# Side-chain replacements in a minibinder against PRTRC system protein C

The target is PRTRC system protein C from Thiolapillus sp.

Target sequence: MKEDTPMTTATAKPMIRTFKTGSVQLPDPDPQLSPDEVRKLYAVSYPHLASATVGEPVASGETLQYEFVPPVVKTKG

Starting minibinder: SNPYEEEFLKRFMRVLVLIVAQAKRQGNVKAIEDMLKNWKENVKSPEITKIFERIVKALMAAKSESEMKKIVEENRDDLKRVMEEVMNQ

Backbone model:
């Protein structure tokens, strides 16, 4: 029952969302936006994000971190 | 004037302030340099690039978040051109 008190008492408990692309940390612009909408919005400032995917979030303490992952360009060389 | 574009423009303006404000809080000038480098590599218009760089530089020099918000509002038309250039590529 390790989640009895803090997690069950906060069924809508807000996690702090953060975003990143590579080594660049990006703030959450609007909690109403889905992560994919956030990606599209950041793509104006970071145009390589236009073709990026949204990775699975990683939880750390009170945060959920999403990564915008550019398409993998693989040379089969 | 497309209402989707008007709301998107407002959000883009807020995001630009957030990006620069975070870099300033962290002392992370490299984050701004990398943003501009990526922009230049992906957007071909020298005129629009010059506009974007000028506004970002003004945000970096701003003394407060209130001043940053004023800067983006004063440059709304130019930021709309920036947004349209990226969205049309």
């Amino acid at each position: 029952m390790k989640e009895d008190t803090p997690m069950t008492t906060a069924t809508a408990k807000p996690m702090i969302r953060t975003f990143k692309t590579g080594s660049v940390q990006l703030p959450d612009p609007d909690p109403q936006l889905s992560p994919d909408e956030v990606r599209k919005l950041y793509a104006v400032s970071y145009p390589h994000l236009a073709s990026a995917t949204v990775g699975e979030p990683v939880a750390s303490g009170e945060t959920l971190q999403y990564e915008f992952v550019p398409p993998v360009v693989k040379t089969k060389g | 004037s497309n209402p989707y574009e008007e709301e998107f423009l407002k959000r883009f303006m807020r995001v630009l302030v957030l990006i620069v404000a975070q870099a300033k809080r962290q002392g992370n000038v490299k984050a701004i340099e990398d943003m501009l480098k990526n922009w230049k590599e992906n957007v071909k218009s020298p005129e629009i690039t010059k506009i974007f760089e000028r506004i970002v530089k003004a945000l970096m020099a701003a003394k407060s978040e209130s001043e940053m918000k004023k800067i983006v509002e004063e440059n709304r038309d130019d930021l709309k051109r920036v947004m349209e250039e990226v969205m049309n590529q």

All structures and outcomes described here are model predictions, not experimental results.

## Arg14His

Arg14, in the binder's first helix, has no steady contact with the target. With histidine in its place, affinity is predicted to increase. His14 grazes target Pro29, and its compact ring may suit the proline better than a long, mobile arginine does. This mutant becomes the parent, the best design so far, on which further replacements are made and judged.

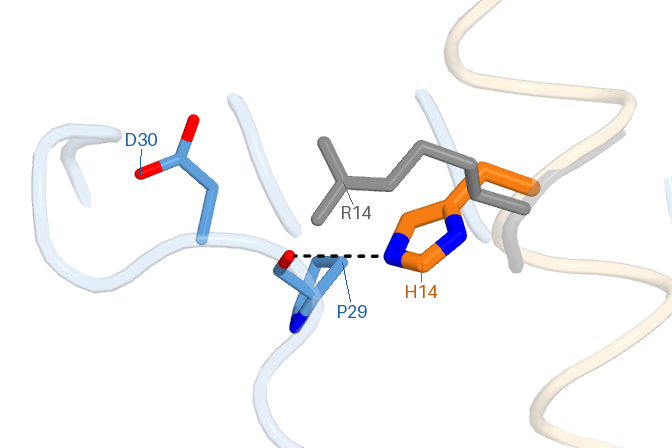
Arg14His beside target Pro29 and Asp30, with the old side chain in gray, the new one in orange and target residues in blue. Dashes in these pictures mark polar contacts in a single prediction; only those that persist from model to model count as bonds in the text.

## Phe8Asp and Gln22Phe

In the same helix, Phe8 rests against target Lys40, Leu41 and Val44, while Gln22 hydrogen-bonds to the backbone of target Gln25. Predicted binding deteriorates sharply after the two replacements. Asp8 finds no steady partner, and Phe22 trades the hydrogen bond for packing against target Gln25 and Pro27. Binder Arg11 also loses its salt bridge to target Asp30, and binder Leu18 leaves target Pro27. Either replacement could be responsible.

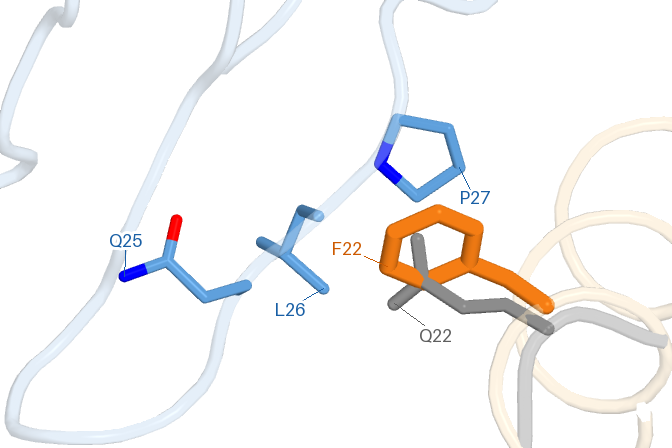
Gln22Phe with target Gln25, Leu26 and Pro27.

## Val43Asn

Val43, in the binder's second helix, lies against target Pro47. The asparagine mutant's modelled binding is weaker than the parent's. Asn43 only brushes the proline, and binder Leu18 again loses target Pro27. A polar amide is probably a poor partner for the proline's hydrocarbon ring.

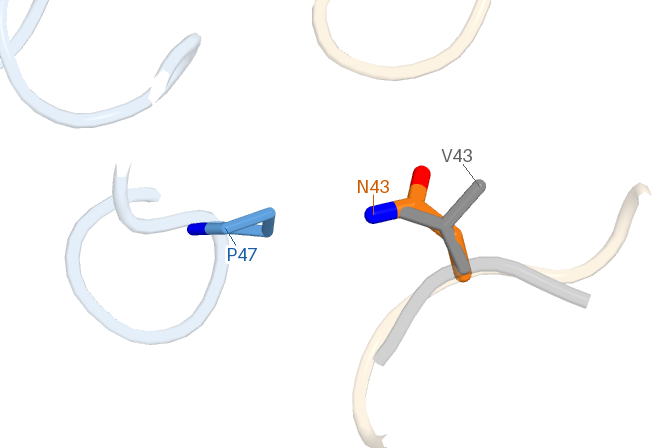
Val43Asn with target Pro47.

## Leu18Tyr and Phe52His

Binder Leu18 spans target Pro27 and Pro29, and Phe52, in the third helix, covers target Ser45. Together the replacements are predicted to destabilize the complex. Tyr18 keeps only Pro27, His52 has no lasting contact, and binder Gln22 loses its backbone hydrogen bond. Packing thins at both sites, so the cost cannot be assigned to one.

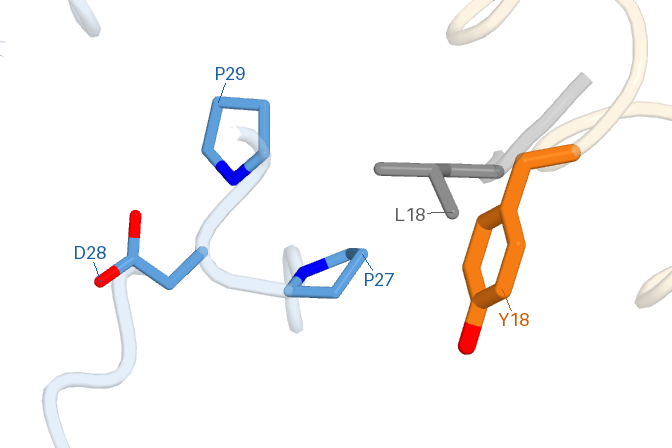
Leu18Tyr with target Pro27, Asp28 and Pro29.

## Phe52Lys

Here binder Phe52, the neighbor of target Ser45, is replaced alone. The mutant is predicted to be a much weaker binder than the parent. Lys52 hydrogen-bonds to the serine, but the bond from binder Trp39 to the backbone of target Val44 disappears. A new hydrogen bond apparently cannot repay the loss of a large nonpolar ring, which may also brace the surrounding binder side chains.

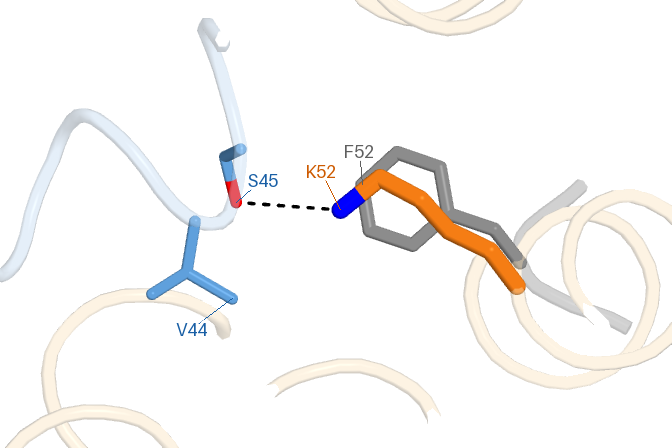
Phe52Lys with target Val44 and Ser45.

## Phe8Glu

Glutamate replaces the binder ring that lies across target Lys40, Leu41 and Val44. The target is then expected to be bound less well than by the parent. Glu8 makes no stable contact, even with the lysine. Binder Arg11 loses its salt bridge, and binder Asn42 parts from target His48. The patch seems to offer mainly hydrocarbon surface, which a carboxylate covers poorly.

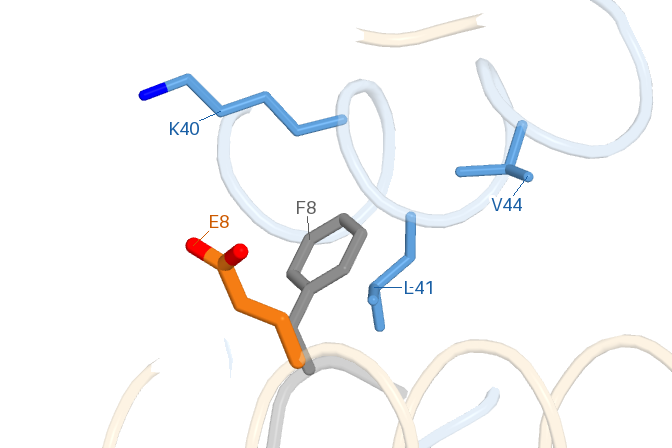
Phe8Glu with target Lys40, Leu41 and Val44.

## Phe8Leu

Leucine keeps binder position 8 nonpolar where phenylalanine meets target Lys40, Leu41 and Val44. With this replacement, affinity is predicted to decrease. Leu8 just reaches Leu41 and misses the others. Hydrophobicity alone appears insufficient without the reach and flat face of the phenyl ring.

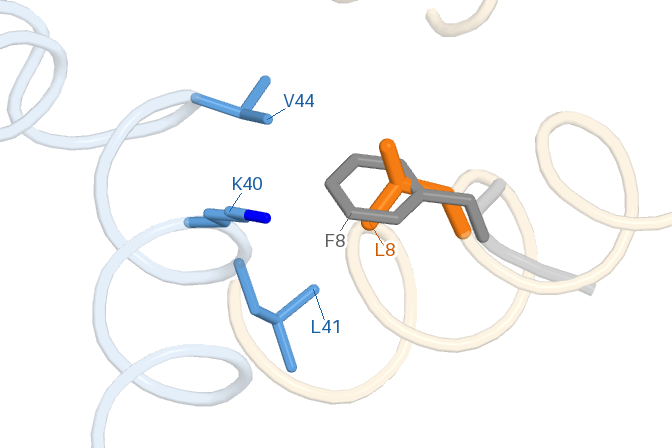
Phe8Leu with target Lys40, Leu41 and Val44.

## Met35Asp and Phe52Met

Met35, in the binder's second helix, contacts target Ser45 and Tyr46, and binder Phe52 shares Ser45. Computed binding deteriorates greatly after this pair. Asp35 touches and hydrogen-bonds to Tyr46, but neither new residue holds Ser45. Binder Asn38 and Asn42 both lose target His48, including the hydrogen bond from Asn38. Uncovering the serine may contribute, although the replacements are not tested separately.

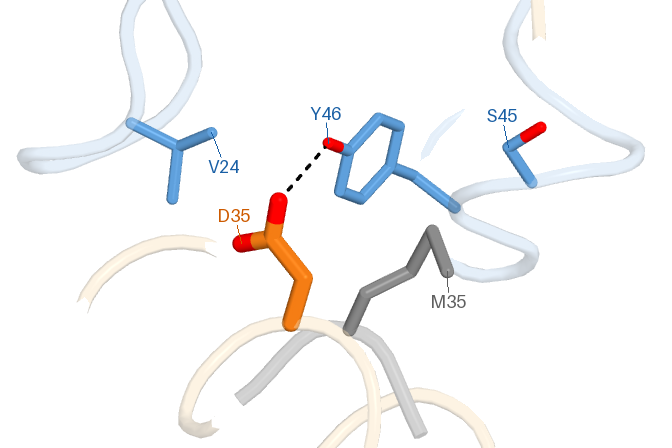
Met35Asp with target Val24, Ser45 and Tyr46.

## Val15Asp and Val86Trp

Binder Val15 nestles among target Pro29, Leu41 and Tyr42, while Val86, in the fourth helix, meets target Val44 and Pro47. The double mutant's predicted binding is far weaker than the parent's. The model cannot place it reliably on the target, so its contacts are unknown. A buried charge at 15 and crowding at 86 are both plausible causes.

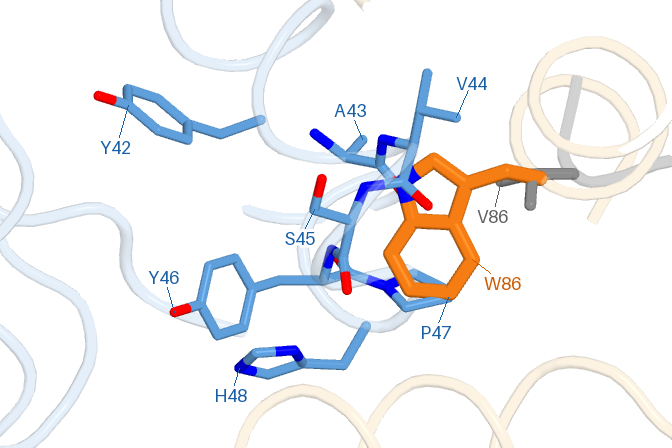
Val86Trp, with the mutant laid onto the parent's pose, beside target residues Tyr42 through His48.

## Phe8Met and Leu18Ile

These replacements remove binder Phe8 from target Lys40, Leu41 and Val44, and binder Leu18 from target Pro27 and Pro29. They are predicted to destabilize the complex severely. Met8 makes only glancing contact with Leu41, and Ile18 retains only Pro27. Both residues remain nonpolar, which suggests that shape matters at one or both sites.

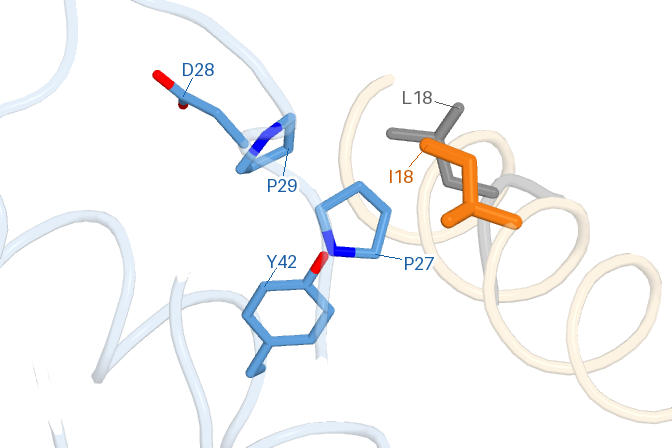
Leu18Ile with target Pro27, Asp28, Pro29 and Tyr42.

## Asn42Ser

Asn42, in the binder's second helix, touches target Pro47 and His48. The serine mutant is about equal to the parent in predicted binding. Ser42 keeps only Pro47, binder Asn38 no longer packs against His48, and binder Val43 and Val86 slip off the proline. The contacts do not explain why these losses cost so little. The parent is retained.

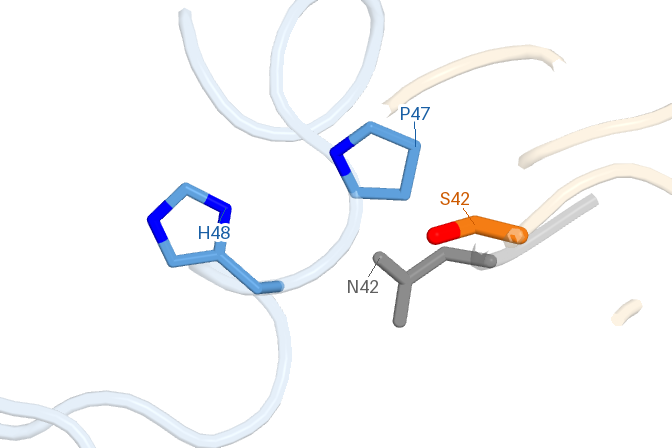
Asn42Ser with target Pro47 and His48.

## Leu18Ala

Binder Leu18, which bridges target Pro27 and Pro29, is cut back to alanine. The target is expected to be held less tightly as a result. Ala18 scarcely reaches Pro27. Like tyrosine and isoleucine, it gives up Pro29, so leucine's length and branching seem suited to covering both rings.

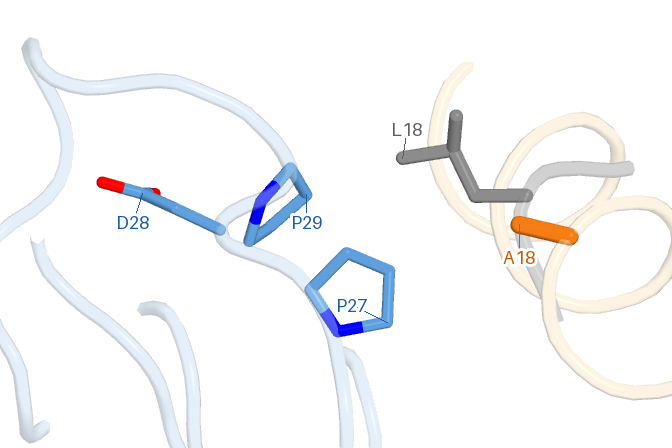
Leu18Ala with target Pro27, Asp28 and Pro29.

## Trp39Phe

Trp39, in the binder's second helix, hydrogen-bonds to the backbone of target Val44 and leans on target Ser45 and Pro47. With phenylalanine there, affinity is predicted to rise. Phe39 cannot make the hydrogen bond and keeps only Pro47, so the contacts do not account for the gain. The smaller ring may simply fit more easily. This mutant, carrying His14 and Phe39, becomes the parent.

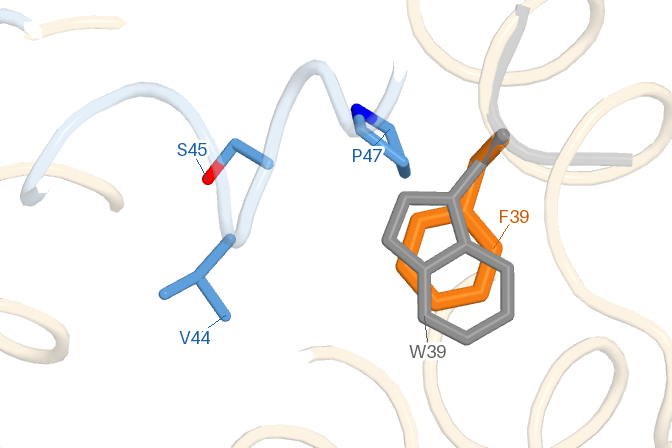
Trp39Phe with target Val44, Ser45 and Pro47.

## Val15Thr and Asn42Asp

Binder Val15 sits against target Pro29, Leu41 and Tyr42, and binder Asn42 against target Pro47 and His48. Predicted binding improves after the two replacements. Thr15, close to valine in shape, keeps the same partners. Asp42 keeps only Pro47, and binder Asn38 loses both its hydrogen bond and its packing with His48. The contacts leave the gain unexplained, and neither replacement can be credited alone. Both pass into the new parent.

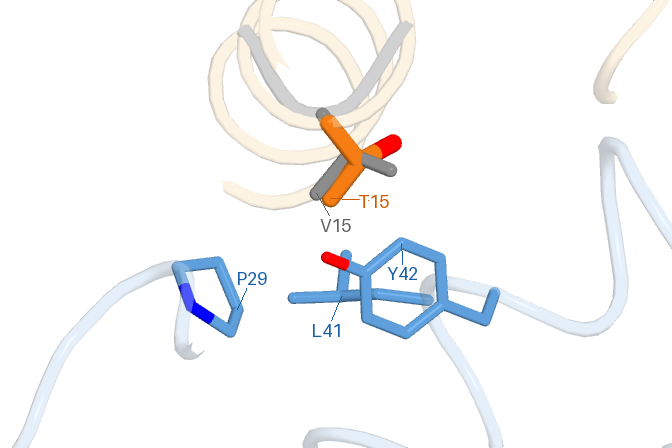
Val15Thr with target Pro29, Leu41 and Tyr42.

## Phe8Trp

Tryptophan enlarges the binder ring that covers target Lys40, Leu41 and Val44. This mutant's computed binding is weaker than the parent's. Trp8 contacts target Glu37 and Leu41, abandoning Lys40 and Val44. The larger ring seems to sit off the patch, so aromatic character is not sufficient either.

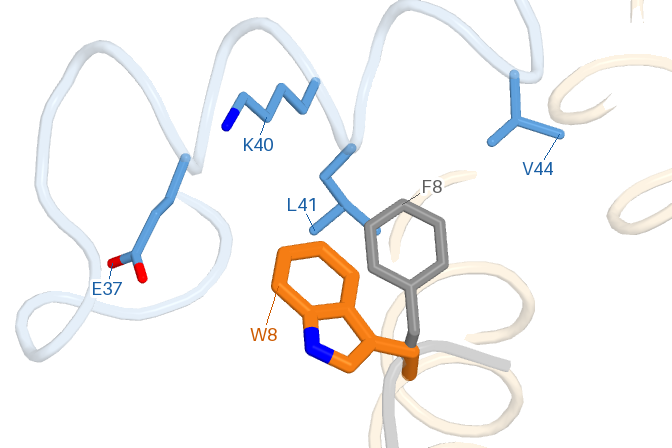
Phe8Trp with target Glu37, Lys40, Leu41 and Val44.

## Phe8Leu in the current parent

Binder Phe8 still touches target Lys40, Leu41 and Val44 in the parent carrying Thr15, Phe39 and Asp42. Exchanging it for leucine is predicted to destabilize the complex. As before, Leu8 merely skims Leu41, and the intervening changes do not appear to make up for its short reach.

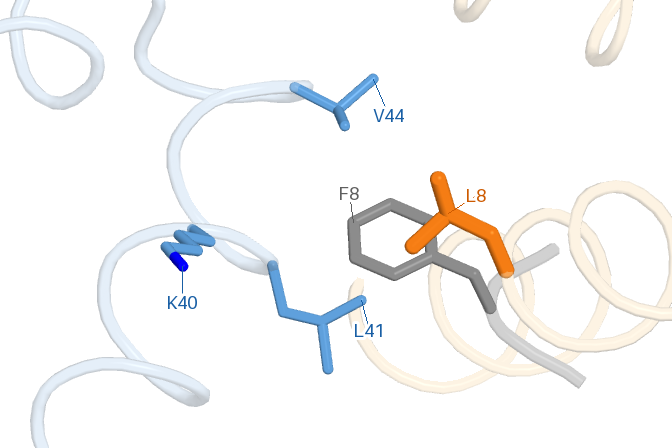
Phe8Leu with target Lys40, Leu41 and Val44.

## Val86Thr

Val86, near the binder's C terminus, packs against target Val44 and Pro47. The threonine mutant is predicted to be a weaker binder than the parent. Thr86 keeps only faint contact with each. Its shape is nearly the same, so the likely cause is a hydroxyl taking the place of a methyl beside nonpolar partners.

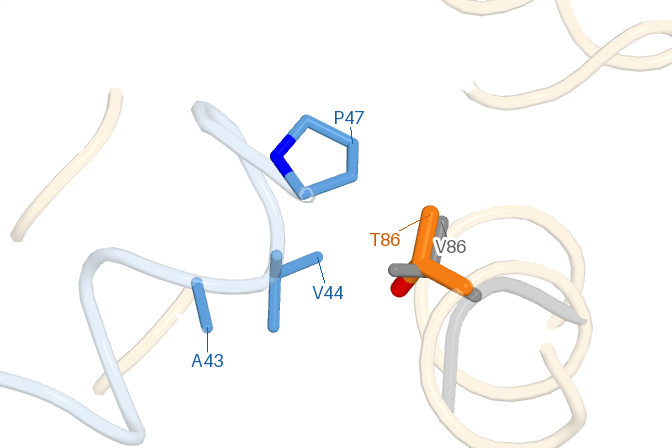
Val86Thr with target Ala43, Val44 and Pro47.

## Phe12Leu and Gln22Ile

In the binder's first helix, Phe12 touches target Val44 and Gln22 bonds to the backbone of target Gln25. Following both replacements, the target is expected to be bound far less well. Leu12 still meets Val44, while Ile22 lacks the hydrogen bond and rests on target Pro27. Binder Thr15 loses target Leu41, and binder Ile19 loses target Tyr46. The helix may be seated differently, through either change or both.

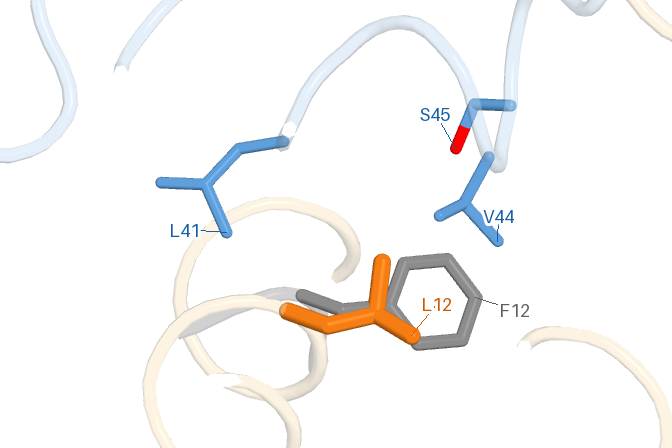
Phe12Leu with target Leu41, Val44 and Ser45.

## Phe8Glu in the current parent

Glutamate again replaces binder Phe8 over target Lys40, Leu41 and Val44. Affinity is predicted to fall steeply. Glu8 has no steady contact, consistent with a charged group leaving this patch uncovered. The contacts do not show why the penalty is larger than in the earlier parent.

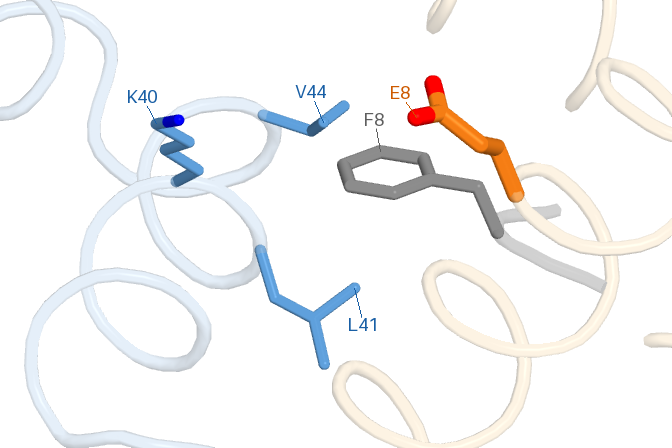
Phe8Glu with target Lys40, Leu41 and Val44.

## What the target wants from a binder

The best design carries Arg14His, Val15Thr, Trp39Phe and Asn42Asp. It is predicted to bind far better than the starting design, with a confidently modelled interface.

Final minibinder: SNPYEEEFLKRFMHTLVLIVAQAKRQGNVKAIEDMLKNFKEDVKSPEITKIFERIVKALMAAKSESEMKKIVEENRDDLKRVMEEVMNQ

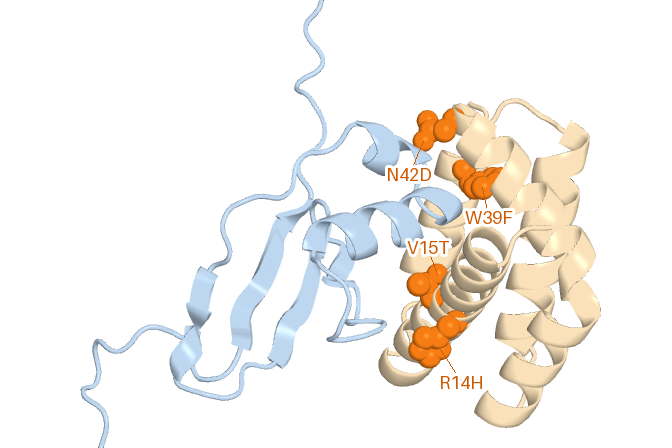
The final complex, with the target in pale blue, the binder in pale orange and the side chains that differ from the start as orange spheres.

The predictions favor closely fitted, mostly nonpolar cover for the target's helical stretch from Lys40 to Pro47 and its loop at Pro27 and Pro29. Binder position 8 is the clearest case, where phenylalanine outperforms smaller, larger and charged alternatives. Leucine is favored at binder position 18, spanning the loop prolines, and phenylalanine at 52, over target Ser45. Around target Pro47, the models prefer valine at binder positions 43 and 86, and phenylalanine over tryptophan at 39. Histidine is preferred to arginine at 14, while threonine at 15 and aspartate at 42 are favored as a pair. Position 42 tolerates several small polar residues, and contact with target His48 appears dispensable.

The final model also retains the salt bridge from binder Arg11 to target Asp30 and the hydrogen bond from binder Gln22 to the backbone of target Gln25, along with packing by binder Phe12, Ile19, Met35 and Met83. None of these residues is replaced alone, so their individual worth is uncertain.

The predictions argue against charges at binder positions 8 and 52, polar substitutes for Val43 and Val86, and giving up well-fitted packing for a new hydrogen bond.